Mutating a minibinder against a SiaC family protein

A histidine sits on a helix of the target, a SiaC family regulatory phosphoprotein domain-containing protein from Bacteroidota. The site around it takes in a short loop and a second helical stretch that mixes nonpolar and acidic side chains. The binder is an 80-residue minibinder. Every verdict on binding here traces back to a prediction of the interface, so structures and outcomes alike are computed, not measured.

Target sequence: MNSLKIESTAVTPEINFDIDNNTLSFLKVSKPENAIDFYRPLFDFIDKFEQNKVKPKQVDHITIEFKFDYFNTSSAKIIHQLLTRFKKISEIGIKIDINWYYFDDDEDMLEDGQMISEAQGMHFNYVELK

Starting binder: EEEEEEEEEEVEEGGVKYSYKFLIWLAKKQIRVLVAESNGKDSVDTIMEKLKDFFSPKNMEKYRPKFERLIRKYLKEFRQ

This is the structural model for those sequences.
């Protein structure tokens, strides 16, 4: 299966799911008018990745990189759903590393990551950017 | 209030289960945006109506008193 790449716009993030390195990354701004519609291709891709890579045990590790500059409330709901999905995948025995990036002057972004980590019961590595 | 009994409260929203704490965090996040976008000029009722775009009717009714208190808090903070 091929990797997923979604180019950013002024209001939607860049999304990369690199299947050679099993790394999902989000960059820039997420404030789509319809978050469900925007993120649907990602959830469809994750379904295929689970069937084609996870269930056949061809993956032992997944990395998720959250490099948002900003995300709105509807995107926060999507992030929650996304991580619930990956938590279920991890129960098969897949190791999941989550890196949450934040600028040192953006305390709100750090606190957002902490809230989501707590809500999911999943460990985040917090990466400070200067 | 410093001593807290750890109790998992589940709230269903759009077919997804959230903790109560996470649902309230979503509400705070959205209310702060709505207050700022209106430049503090929208009424409590207007902001409550706008919240319906983000929460199901069941949760809007169930948590209305809490959402109203949050809206009043953020309006007060924004206005001074």
């Amino acid at each position: 299966m091929n990797s997923l790449k979604i180019e950013s716009t002024a209001v939607t993030p860049e999304i990369n799911f690199d299947i050679d390195n099993n790394t999902l990354s989000f960059l820039k701004v997420s404030k789509p008018e319809n978050a469900i519609d925007f993120y649907r291709p990602l959830f469809d891709f994750i379904d295929k990745f689970e069937q084609n890579k996870v269930k056949p045990k061809q993956v032992d590790h997944i990395t998720i990189e959250f490099k948002f500059d900003y995300f709105n409330t509807s995107s926060a709901k999507i992030i929650h759903q996304l991580l619930t999905r990956f938590k279920k995948i991890s129960e098969i025995g897949i190791k999941i590393d989550i890196n949450w990036y934040y600028f040192d002057d953006d305390e709100d972004m750090l606190e957002d990551g902490q809230m989501i980590s707590e809500a999911q019961g999943m460990h985040f590595n917090y990466v400070e950017l200067k | 209030e410093e001593e807290e009994e750890e109790e998992e409260e589940e709230v269903e929203e759009g077919g997804v289960k959230y903790s109560y704490k996470f649902l309230i965090w979503l509400a705070k996040k959205q209310i702060r945006v709505l207050v700022a976008e209106s430049n503090g000029k929208d009424s409590v009722d207007t902001i409550m109506e706008k919240l319906k775009d983000f929460f199901s009717p069941k949760n809007m009714e169930k948590y209305r008193p809490k959402f109203e208190r949050l809206i009043r808090k953020y309006l007060k903070e924004f206005r001074q």

At the start, the binder's first helix supplies K21, F22, W25, L26, K29 and Q30 to the interface. From its strands, E13, V16 and Y18 meet target K77, Q81 and H80, respectively. In its second helix, the backbone of F54 hydrogen bonds to target K77. Each trial mutates the best design so far, the incumbent, and is compared with it.

Trial 1, F22R/K29M in the first helix, is strongly disfavored by the calculation. In the incumbent, F22 rests against target H80, I116 and A119. K29 lies along target F71, N72 and T73, hydrogen bonds to the F71 backbone and forms a salt bridge with D112. The variant has no reliable pose. Either a charge in a largely nonpolar patch or the loss of the lysine's amino group could be responsible.

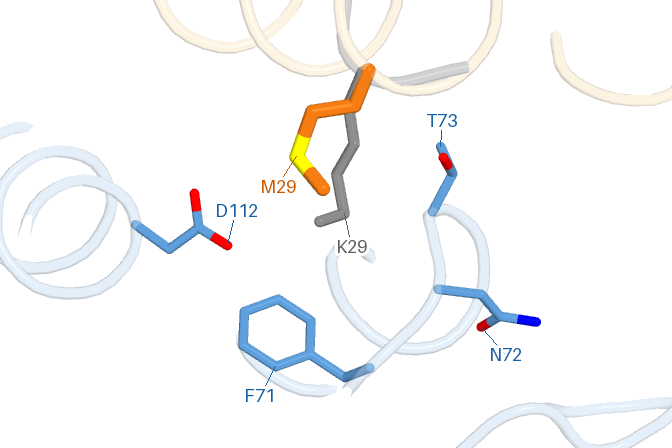
K29M laid onto the earlier design's pose, with the old side chain gray, the new one orange and target F71, N72, T73 and D112 blue. Throughout, dashed lines are the polar contacts of just the one model drawn; the text counts only contacts that most of the models share.

Trial 2 makes K17R/L23I/K29N, and the calculation disfavors it heavily. K17, on the second strand, only grazes target H80, and L23, in the first helix, has no lasting contact. The variant cannot be placed with confidence. K29N is the natural suspect, since asparagine is short and neutral, but it is not tested alone.

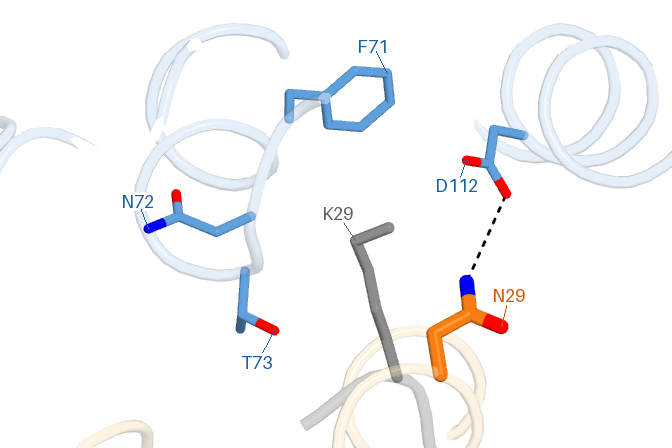
K29N with target F71, N72, T73 and D112.

Trial 3, K29F/R32E/F55L, is also disfavored by a wide margin. F29 still lies against target F71, N72 and T73, but has neither the hydrogen bond nor the salt bridge, which suggests that packing alone is not enough here. R32E puts a negative charge where the first helix brushed target D108, another possible cost. Loop position 55 stays off the target, and binder L26 loses target T73.

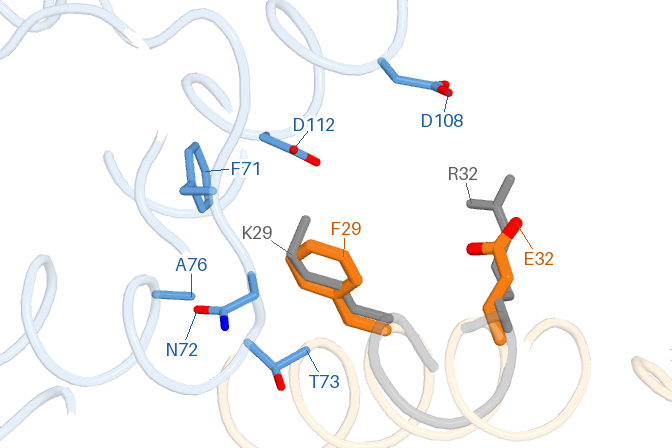
K29F and R32E with target F71, N72, T73, A76, D108 and D112.

In trial 4, K21D/W25S/K29V, the calculation strongly favors the incumbent. There, K21 touches target M115 and pairs with E118, while W25 covers target A76, D112, M115 and I116. No dependable pose emerges for the variant. Reversing a charge beside E118, removing a large ring and losing K29's polar bonds are all plausible penalties.

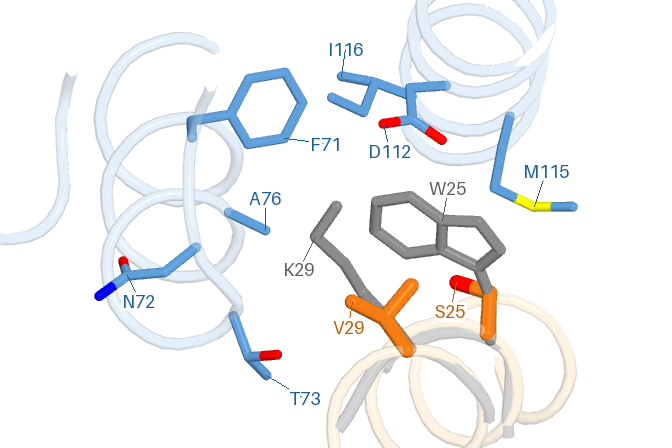
W25S and K29V laid onto the earlier design's pose, with target F71, N72, T73, A76, D112, M115 and I116.

Trial 5 is Y18Q/F22L, which is sharply disfavored. Both mutations remove an aromatic ring that leans on target H80, one from the second strand and one from the first helix. The variant's placement is uncertain. Leucine is still nonpolar, so shape at position 22 may matter, or the cost may lie mostly with the missing tyrosine.

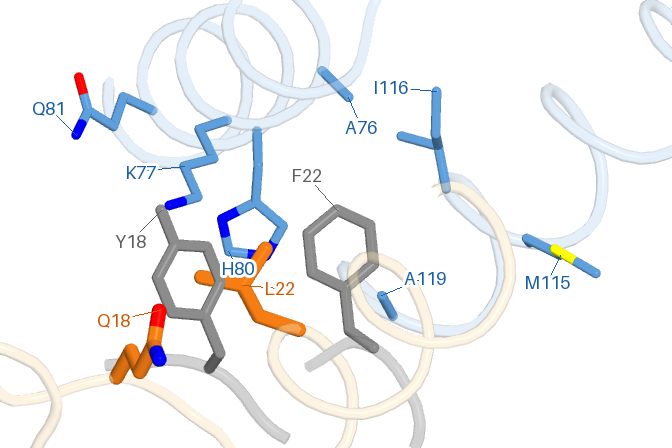
F22L and Y18Q with target A76, K77, H80, Q81, M115, I116 and A119.

Trial 6, V16N/K21F, is disfavored, though less severely. N16 meets target Q81 as the valine does. F21 gives up the salt bridge to target E118 and only skims M115, while binder F22 loses target I116. The new ring seems to gain too little packing to repay the lost charge pair.

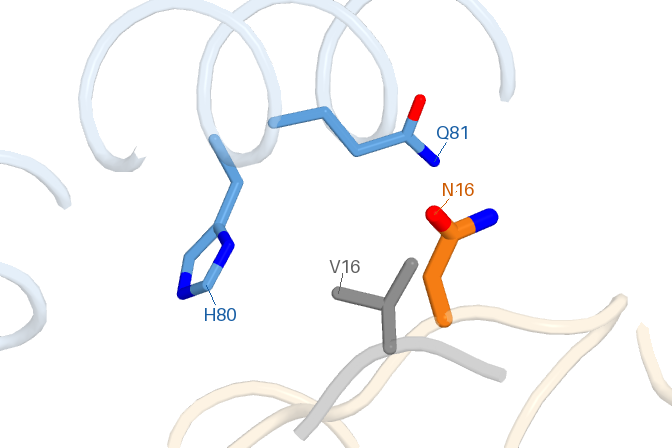
V16N with target H80 and Q81.

Trial 7 makes A27V in the first helix, and the calculation favors it. Neither alanine nor valine holds a contact with the target, but binder W25 now reaches target F71. The larger side chain may adjust how the helix sits, although the contacts give no direct explanation. The A27V design becomes the incumbent.

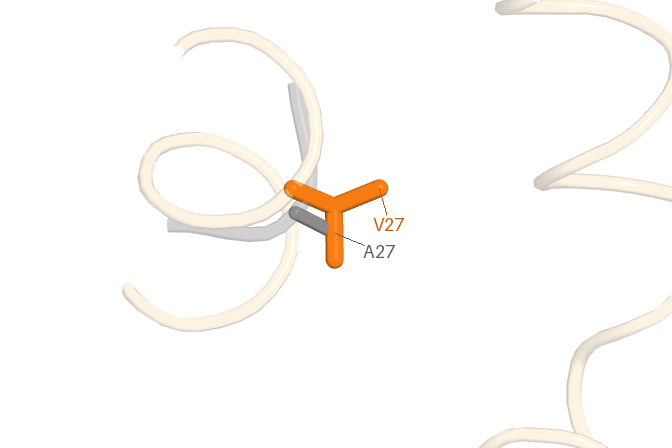
A27V, with no target residue near enough to draw.

Trial 8, E13Q/V16I on the strands, is disfavored against this new incumbent. Neutral Q13 only brushes target K77, where E13 forms a salt bridge, and I16 keeps the contact with target Q81. Binder F22 also slips away from target M115 and I116, so the cost could be electrostatic or could come from looser packing.

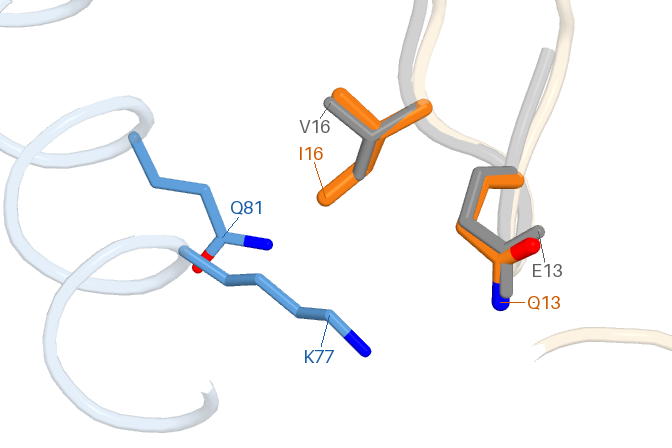
V16I and E13Q with target K77 and Q81.

Trial 9 brings V16S/Q30S/R32K, a set the calculation disfavors. S16 lets go of target Q81. S30 retains the hydrogen bond to target T73 without glutamine's packing, and K32 hardly reaches target D108, with which the incumbent's R32 forms a salt bridge. Binder F54 gains target T73, but W25 loses target F71 and K29 loses T73. Shorter side chains appear to thin the interface in several places.

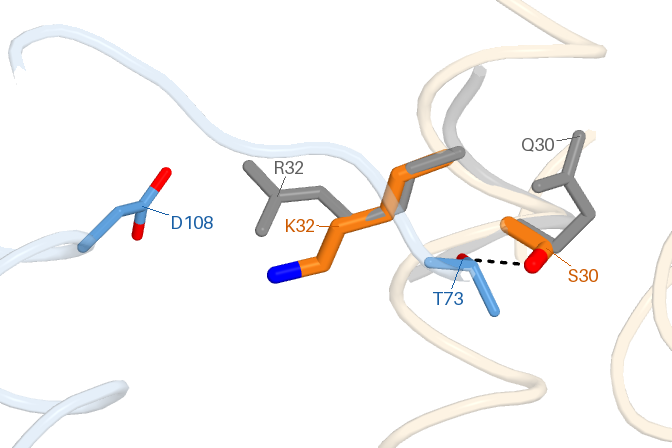
Q30S and R32K with target T73 and D108.

Trial 10, F22M alone, is strongly disfavored. The incumbent's F22 spans target H80, M115, I116 and A119, whereas M22 keeps only H80 and A119. Binder L26 picks up target A76, evidently too little to compensate. In this setting the flexible methionine seems to fill the patch less well than the ring.

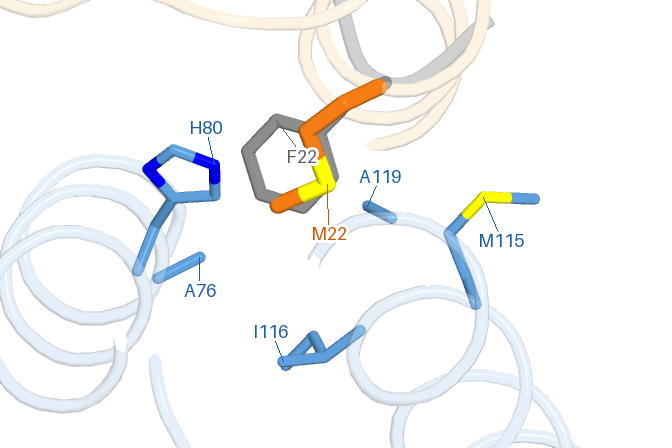
F22M with target A76, H80, M115, I116 and A119.

Trial 11 combines E13D/F22M/W25F and is favored by the calculation. M22 now touches target H80, I116, A119 and Q120. F25 holds target D112, M115 and I116, giving up tryptophan's contacts with F71 and A76 and its hydrogen bond to D112. D13 loses the salt bridge to target K77. New hydrogen bonds join the binder's K17 backbone to target H80 and binder S19 to the target's A119 backbone, and K21 shifts from target M115 to A119.

The methionine that is costly alone is thus acceptable in company. The smaller ring at 25 may let the binder settle differently, but a contribution from E13D cannot be excluded. All three mutations are carried forward.

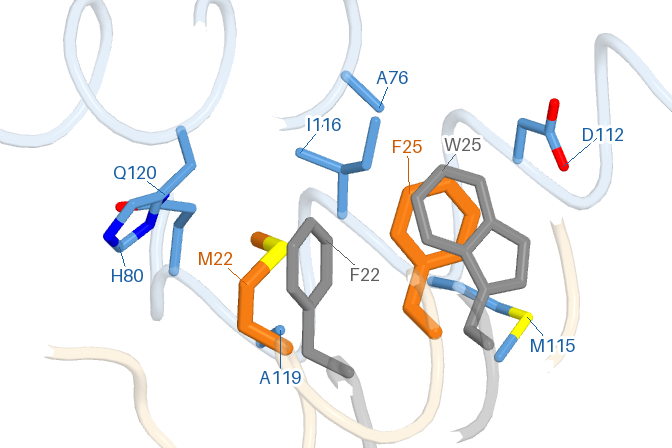
W25F and F22M with target A76, H80, D112, M115, I116, A119 and Q120.

Trial 12 is F25K, and the calculation disfavors it heavily. The ring against target D112, M115 and I116 is gone, and no trustworthy pose remains. Lysine could in principle pair with D112, but covering the nonpolar residues beside it appears to matter more.

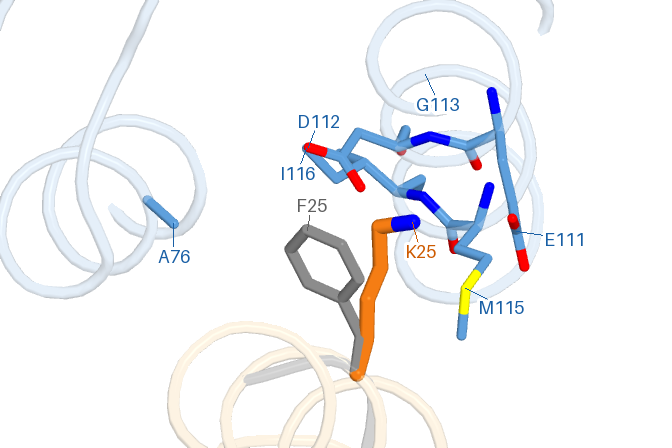
F25K laid onto the earlier design's pose, with target A76, E111, D112, G113, M115 and I116.

Trial 13, L26F/K28R/Q30S in the first helix, is strongly disfavored. F26 keeps target A76 and K77 but trades T73 for H80. R28 stays on target M115 and adds a salt bridge to E111, and S30 hydrogen bonds to target T73 without packing against it. Binder F25 gains target F71 and A76, and R32 adds packing on target D108, yet the hydrogen bonds from binder K17 and S19 disappear. Extra bulk at 26 may shift the binder, at a cost the added contacts do not cover.

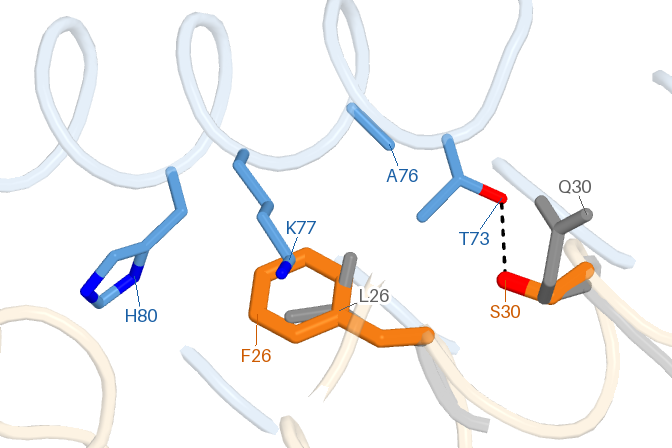
L26F and Q30S with target T73, A76, K77 and H80.

Trial 14 makes F25D, which is disfavored by a large margin. D25 still touches target M115 and I116, but leaves D112 and hydrogen bonds to H80. Binder Y18 moves from target H80 to K77, L26 gains target H80, R32 pairs with target E111, and the K17 and S19 hydrogen bonds are lost. Repulsion from D112 may contribute, but since lysine also fares badly, the likelier common cause is a charge replacing a nonpolar ring.

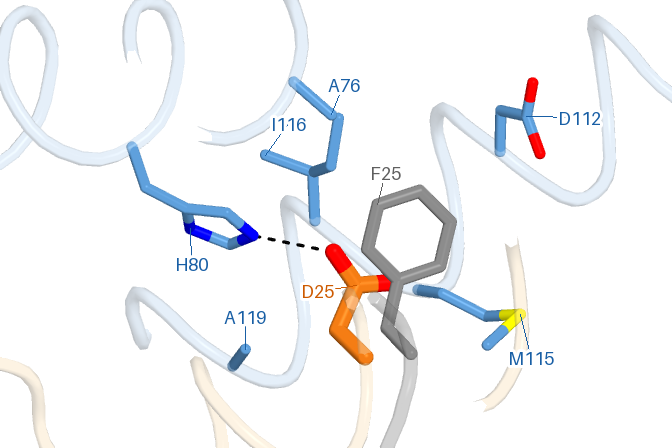
F25D with target A76, H80, D112, M115, I116 and A119.

With K17R/K21L/L26P, trial 15 is strongly disfavored by the calculation. In the incumbent, K17 bonds to target H80 through its backbone, K21 pairs with target E118, and L26 sits on target T73, A76 and K77. The variant has no convincing placement. Proline probably disrupts the first helix, and leucine cannot form the salt bridge, though the effects are not separated.

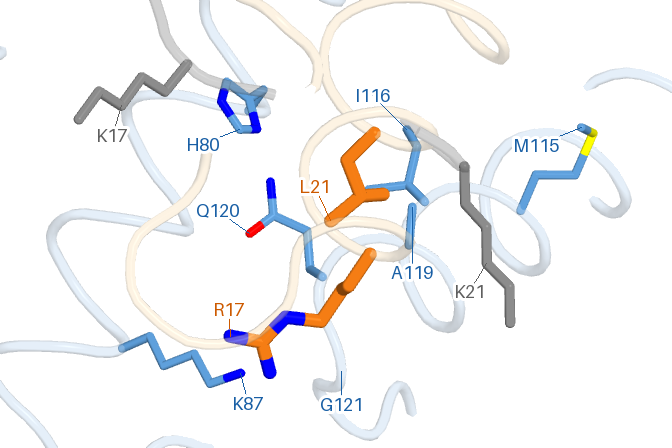
K21L and K17R laid onto the earlier design's pose, with target H80, K87, M115, I116, A119, Q120 and G121.

With R32K/F54H, trial 16 is favored by the calculation. R32 forms salt bridges with target D108 and D112, whereas K32 pairs with D108 and E111. H54 keeps the backbone hydrogen bond to target K77, and binder K21 loses its packing on target E118 while staying paired with it. The positive charges may now be better spread over the acidic patch, but neither mutation is isolated, and R32K also appears in the disfavored trial 9. Both mutations are kept.

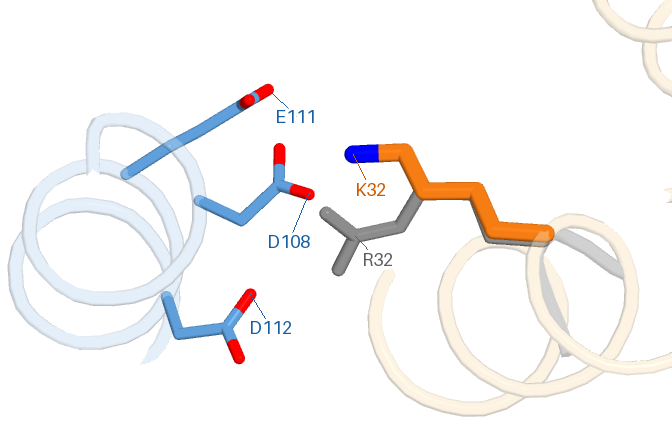
R32K with target D108, E111 and D112.

The best design overall is this last incumbent, E13D/F22M/W25F/A27V/R32K/F54H. The calculation strongly favors it over the start, and its interface is predicted with confidence.

Final binder: EEEEEEEEEEVEDGGVKYSYKMLIFLVKKQIKVLVAESNGKDSVDTIMEKLKDHFSPKNMEKYRPKFERLIRKYLKEFRQ

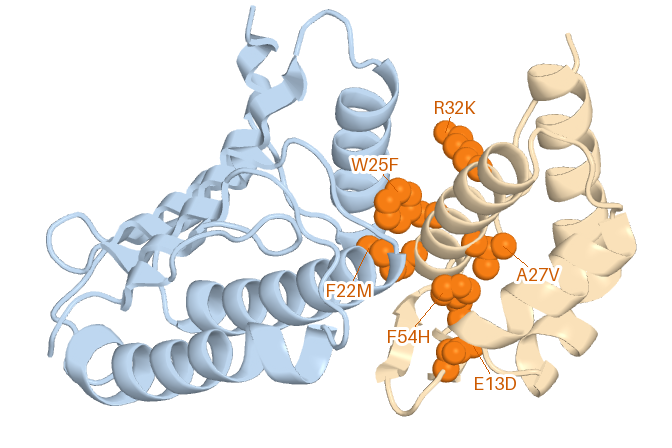
The whole final complex, with the target pale blue, the binder pale orange and the side chains that differ from the start as orange spheres.

Against this target, the predictions favor a binder helix with a nonpolar center at positions 22, 25 and 26, covering target A76, H80, M115, I116 and A119. Position 25 does best with an aromatic ring and 26 with leucine, among the residues tried. Positions 22 and 25 are best chosen together: phenylalanine is preferred at 22 beside W25, and methionine is favored only in the combination with F25 and D13. Valine at 27 improves the prediction without a steady target contact.

Around that center, the favored designs keep positive side chains facing the target's acids: K21 toward E118, K29 toward D112, and K32 or R32 toward D108. K29 also bonds to the target's F71 backbone, and every variant replacing it is strongly disfavored, though always alongside other mutations. Binder Q30 on target T73, V16 on Q81 and Y18 on H80 complete the interface, together with backbone hydrogen bonds from positions 17 and 54. The predictions argue against a charge of either sign at 25. Less directly, they argue against a charge at 22, proline or extra bulk at 26, removing the lysines at 21 and 29, and trimming the side chains at 16 and 30 to serine.